Researcher: What is the target?

Modeller: An SMI1/KNR4 family protein from Bacillaceae. The structures and binding effects discussed here are all computed, not measured.

Researcher: Its sequence is: MLLPEEFNRNWDVNKNGPLLKFLYDDLIETPFSEEFKRFLSLGGLPETPPPYLDFTSSQSSFKPITSIFDMSEAFRKYWLLGSTGSGDPICIIENNERIVYLNNGDEYKEVFINSSINQFAECILLFSEMIDKAVQINGEDAFIDNDIPEYVIEWLKEELKRVDSNCIKEGSFWDIEIENLYE

The starting minibinder, 92 residues long, is: MSEKDEVVEELIEKFKAKGRKVPVDFLEELKNADFSDEEKEELAKGGSREFREKLRRLASEFAKRKGLMHFLSKLGRLIPRLFSKVVEKHKQ

Where do they meet?

Modeller: One side of the target's site is mostly helical, with acidic E140, D141 and D145 beside hydrophobic F143 and I144. The other consists of loops carrying E47, T48, Y52, T56, G85 and S86. Each binder mutant is built on the running best and compared with it.

Researcher: Binder loop residue M69 rests against the target's S86. What's M69->G likely to do to binding?

Modeller: Likely diminish it greatly. No reliable bound arrangement emerges, so new contacts can't be described. Glycine removes the side chain and adds backbone freedom, which may loosen this loop.

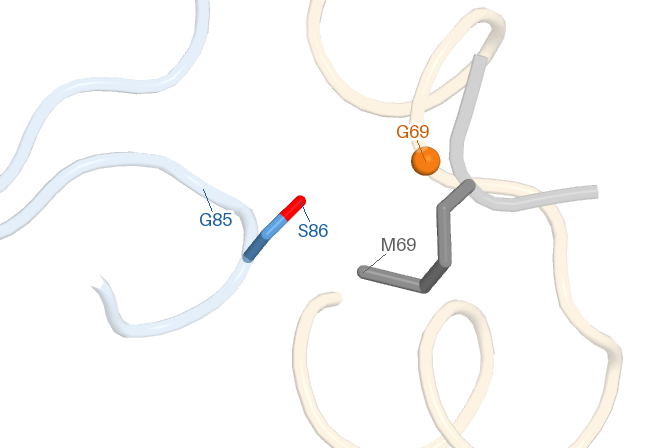
M69->G near target G85 and S86, with the old side chain gray, the new one orange and target residues blue. These views use one predicted model apiece and draw its polar contacts as dashes; only those that persist from model to model count as bonds in the text.

Researcher: E53, in the binder's fourth helix, only grazes target T56. Suppose someone swapped in E53->K. Would that be an upgrade for binding?

Modeller: No, a predicted downgrade. Lysine lies against T56 and hydrogen-bonds to it, so the contacts don't explain the loss.

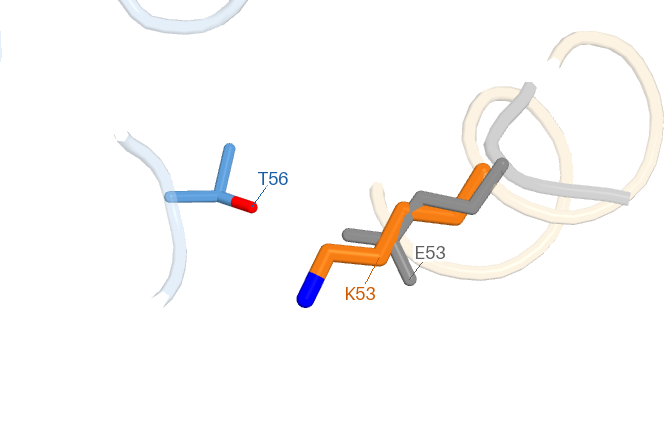
E53->K beside target T56.

Researcher: Say K18->Y + G76->M + R77->F goes in. In the binder's first helix, K18 forms salt bridges with target D141 and D145. In its fifth, G76 brushes target Y52, and R77 leans on target F143 and I144. What happens to binding?

Modeller: Predicted binding decreases sharply, and the binder's placement becomes uncertain. Lost salt bridges or crowding at position 76 could contribute, but no single replacement can be blamed.

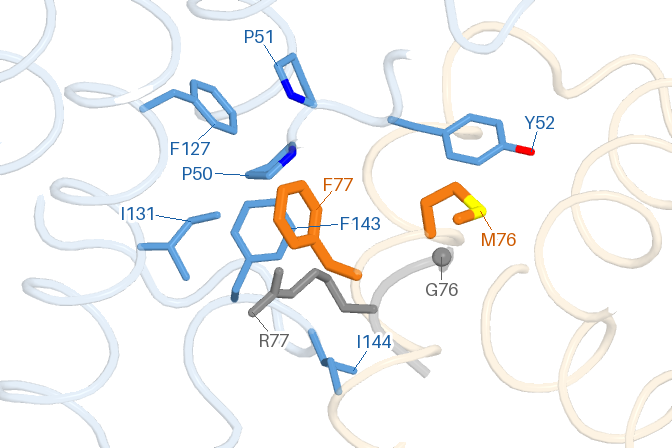
R77->F and G76->M among target residues including Y52, F143 and I144.

Researcher: Binder A59, in helix four, makes slight contact with target Y52. What's A59->R likely to do to binding?

Modeller: Likely diminish it severely. The complex has no dependable geometry, perhaps because a long, charged side chain doesn't fit where alanine sat. The starting design remains the running best.

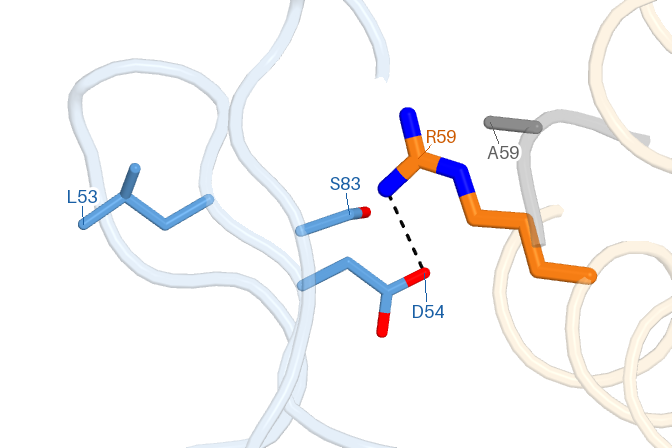
A59->R near target L53, D54 and S83, with the old binder overlaid on the new pose.

Researcher: Consider E53->M + R77->Y + R81->L. Binder E53 skims target T56, R77 meets target F143 and I144, and R81, in helix five, pairs with target E140 and D141. Would that be an upgrade?

Modeller: Yes, a predicted upgrade, and this becomes the running best. M53 settles against target T48 and T56, while Y77 reaches target I131 as well as F143 and I144. L81 touches target E140 but gives up the salt bridges, and binder K85 gains one to E140. Better nonpolar packing is a plausible reason, though the three replacements can't be credited separately.

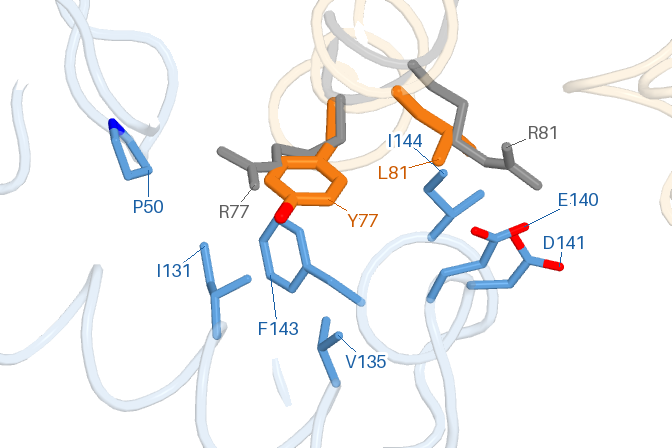
R77->Y and R81->L with target residues including I131, E140, F143 and I144.

Researcher: Binder L58, in helix four, has no lasting contact with the target. What happens to binding with L58->R?

Modeller: Binding is expected to stay put. Arginine finds no steady partner either, suggesting this position lies outside the interface. Leucine is retained.

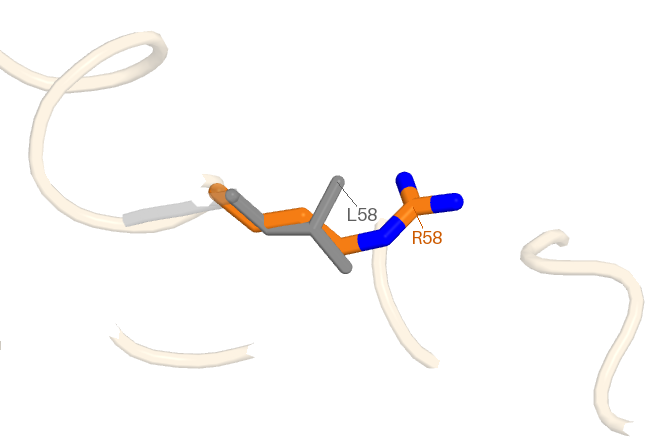
L58->R, with no target residue close enough to show.

Researcher: F71, in a binder loop, just reaches target I144. What's F71->V likely to do to binding?

Modeller: Likely enhance it, so V71 is carried forward. Valine only brushes target E183, which hardly explains the gain. A smaller side chain might let the loop sit more comfortably.

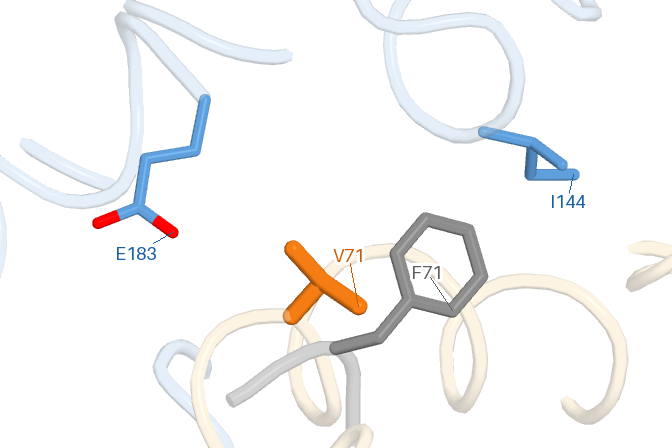
F71->V with target I144 and E183.

Researcher: Binder F15, in helix one, lies against target D141 and I144. Would swapping in F15->N be an upgrade?

Modeller: No, a large downgrade in predicted binding. Asparagine holds no steady contact, and binder M69 and K74 lose their packing against target S86 and L181, respectively. A small polar group probably can't cover target I144 as the aromatic ring does.

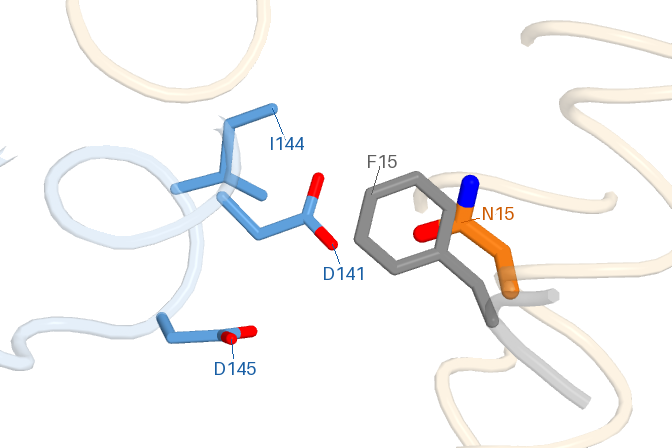
F15->N beside target D141, I144 and D145.

Researcher: Take M69->L + L72->V + G76->V. Binder M69 touches target S86, L72 in helix five sits against target Y52 and G85, and G76 grazes that same tyrosine. What happens to binding?

Modeller: Modelled binding decreases steeply, with no trustworthy placement of the binder. All three new residues are hydrophobic, so shape may be the problem. Valine branches close to the backbone and suits helices poorly, but the individual effects are unresolved.

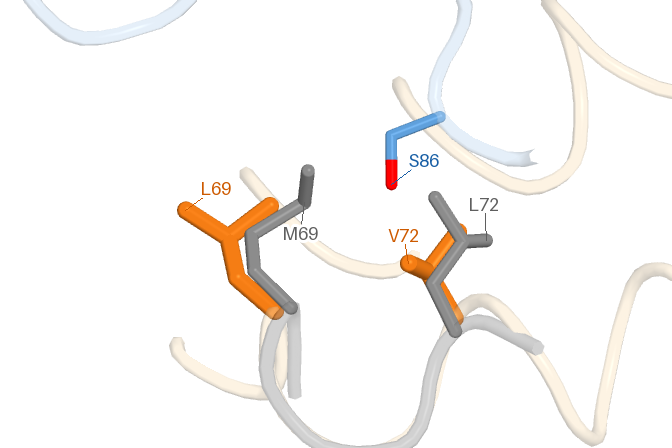
M69->L and L72->V near target S86, with the old binder superimposed on the new pose.

Researcher: Binder loop residue H70 hydrogen-bonds to target E183. In helix five, S73 touches target P51 and F143, and L81 touches target E140 and I144. What's H70->G + S73->G + L81->M likely to do?

Modeller: Likely diminish binding substantially. G70 scarcely reaches target N180, G73 only skims target Y52 and F143, and M81 keeps just I144. Binder K74 also loses target L181. The glycines may cost both contact and rigidity, although methionine could share the blame.

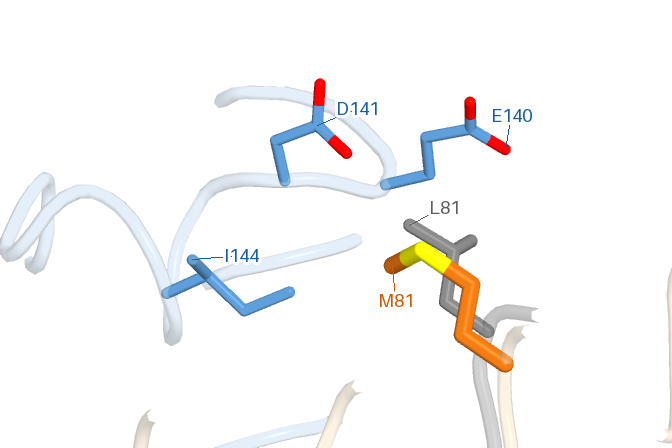
L81->M with target E140, D141 and I144.

Researcher: Binder R49, in helix four, forms a salt bridge with target E47 and rests on target T56. Suppose someone swapped in R49->M. An upgrade?

Modeller: No, more of a wash in the predictions, so arginine stays. Methionine lies against both E47 and T56, while binder M53 loses target T48. The salt bridge seems dispensable, perhaps because packing compensates.

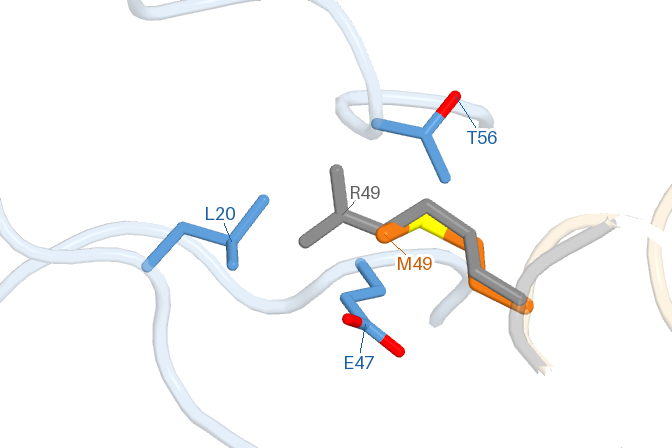
R49->M near target L20, E47 and T56.

Researcher: Binder K4, in helix one, has no regular partner on the target. If K4->F is introduced, what happens to binding?

Modeller: Computed binding increases, and F4 joins the running best. Phenylalanine makes no steady contact either. Elsewhere, binder R52 gains a hydrogen bond to target T48, and binder K74 loses its packing against target L181. The effect is presumably indirect, and the contacts don't establish its cause.

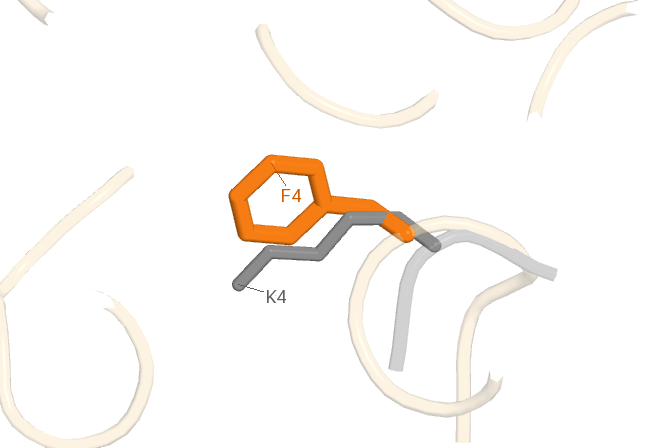
K4->F, with no target residue near enough to draw.

Researcher: Binder R49 now lies against target T56 and hydrogen-bonds to its backbone. What's R49->K likely to do to binding?

Modeller: Likely nothing much. Lysine touches target E47 and T56 and forms a salt bridge with E47. Together with the methionine result, this suggests several long side chains serve about equally, charged or not. Arginine is kept.

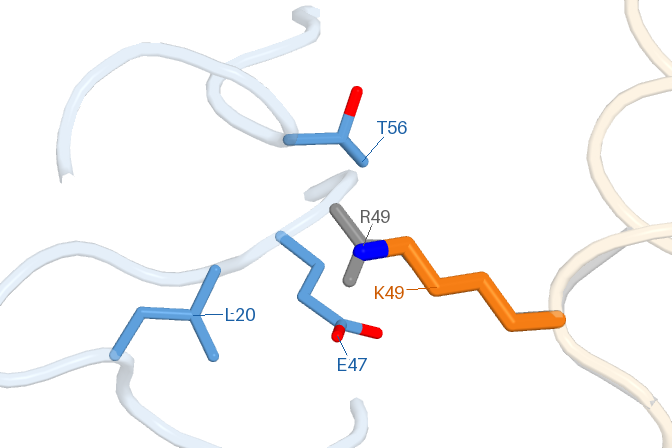
R49->K near target L20, E47 and T56.

Researcher: Binder K14, in helix one, makes salt bridges with target E140 and D141 and leans on D141. Would K14->R be an upgrade?

Modeller: No, it's expected to be a wash, and lysine stays. Arginine preserves both bridges and shifts its packing to E140. Either positive side chain appears to suit this acidic pair.

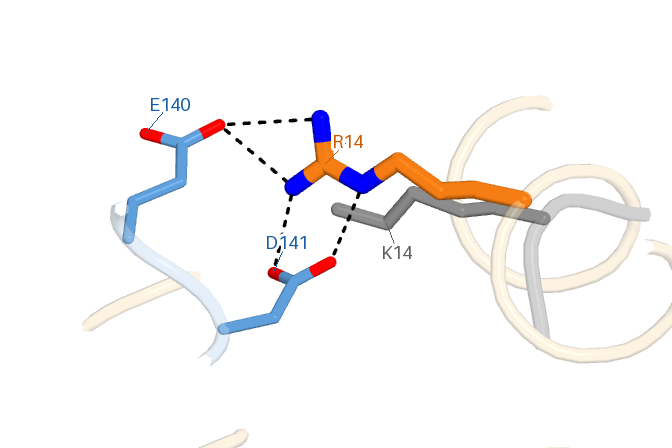
K14->R beside target E140 and D141.

Researcher: Binder A59 still only grazes target Y52. What happens to binding with A59->Y?

Modeller: Predicted binding decreases markedly. The new ring presses against Y52, binder S60 hydrogen-bonds to that same residue, and binder R56 gains a salt bridge to target D54. However, binder R52 loses its hydrogen bond to target T48, and binder M69 and H70 lose packing against target S86 and E183. As with arginine here, the bulk may push the binder out of position, so added local contacts can mislead.

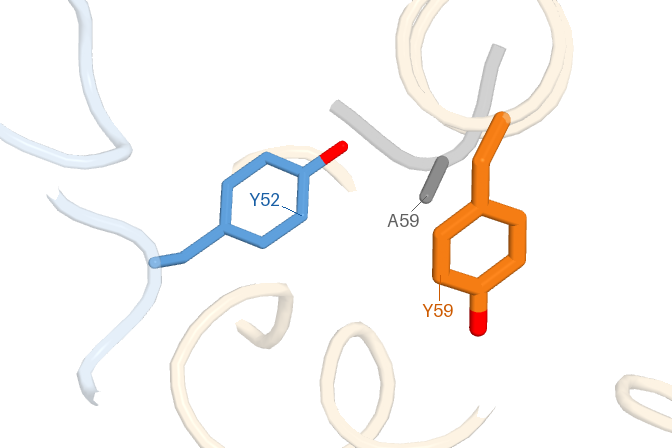
A59->Y beside target Y52.

Researcher: Binder K14 remains paired with target E140 and D141. What's K14->L likely to do to binding?

Modeller: Likely diminish it greatly. Leucine touches D141 but can form neither salt bridge. Some contacts appear elsewhere, including binder K18 packing against D141, while binder M69 loses target S86, and binder H70 and K74 lose interactions with target E183. Since arginine is tolerated and leucine isn't, positive charge probably matters here.

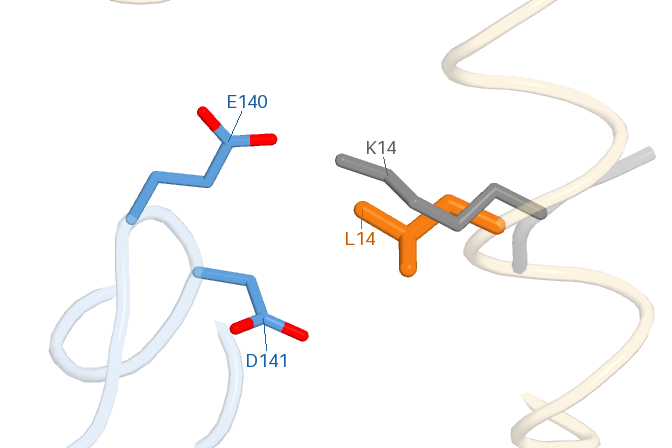
K14->L beside target E140 and D141.

Researcher: Which design comes out best overall?

Modeller: The one carrying K4->F + E53->M + F71->V + R77->Y + R81->L. It is predicted to bind far better than the start, and its interface is modelled with confidence.

Its sequence is: MSEFDEVVEELIEKFKAKGRKVPVDFLEELKNADFSDEEKEELAKGGSREFRMKLRRLASEFAKRKGLMHVLSKLGYLIPLLFSKVVEKHKQ

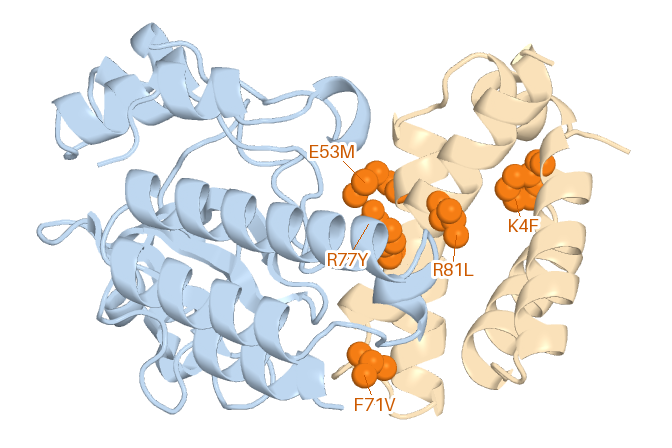
The whole final complex, with the target pale blue, the binder pale orange and side chains that differ from the start as orange spheres.

Researcher: So what does this target want from a binder?

Modeller: On the helical side, the predictions favor nonpolar packing bordered by positive charge. Binder F15, Y77, L78 and L81 gather around target I144, with Y77 extending to target I131 and F143. Binder position 14 calls for lysine or arginine, while K18, R20 and K85 also pair with the target's acids.

Along the target's loops, the favored design uses M53 against target T48 and T56, R56 and L72 against target Y52, and M69 against target S86. Binder position 49 accepts arginine, lysine or methionine. Valine at 71 and phenylalanine at 4 are also favored, for unclear reasons.

The predictions argue against asparagine at binder position 15, leucine at 14, lysine at 53, glycine at 69 and bulk at 59. Enlarging G76 or putting glycine at 70 and 73 also looks risky, though that evidence comes only from combined replacements.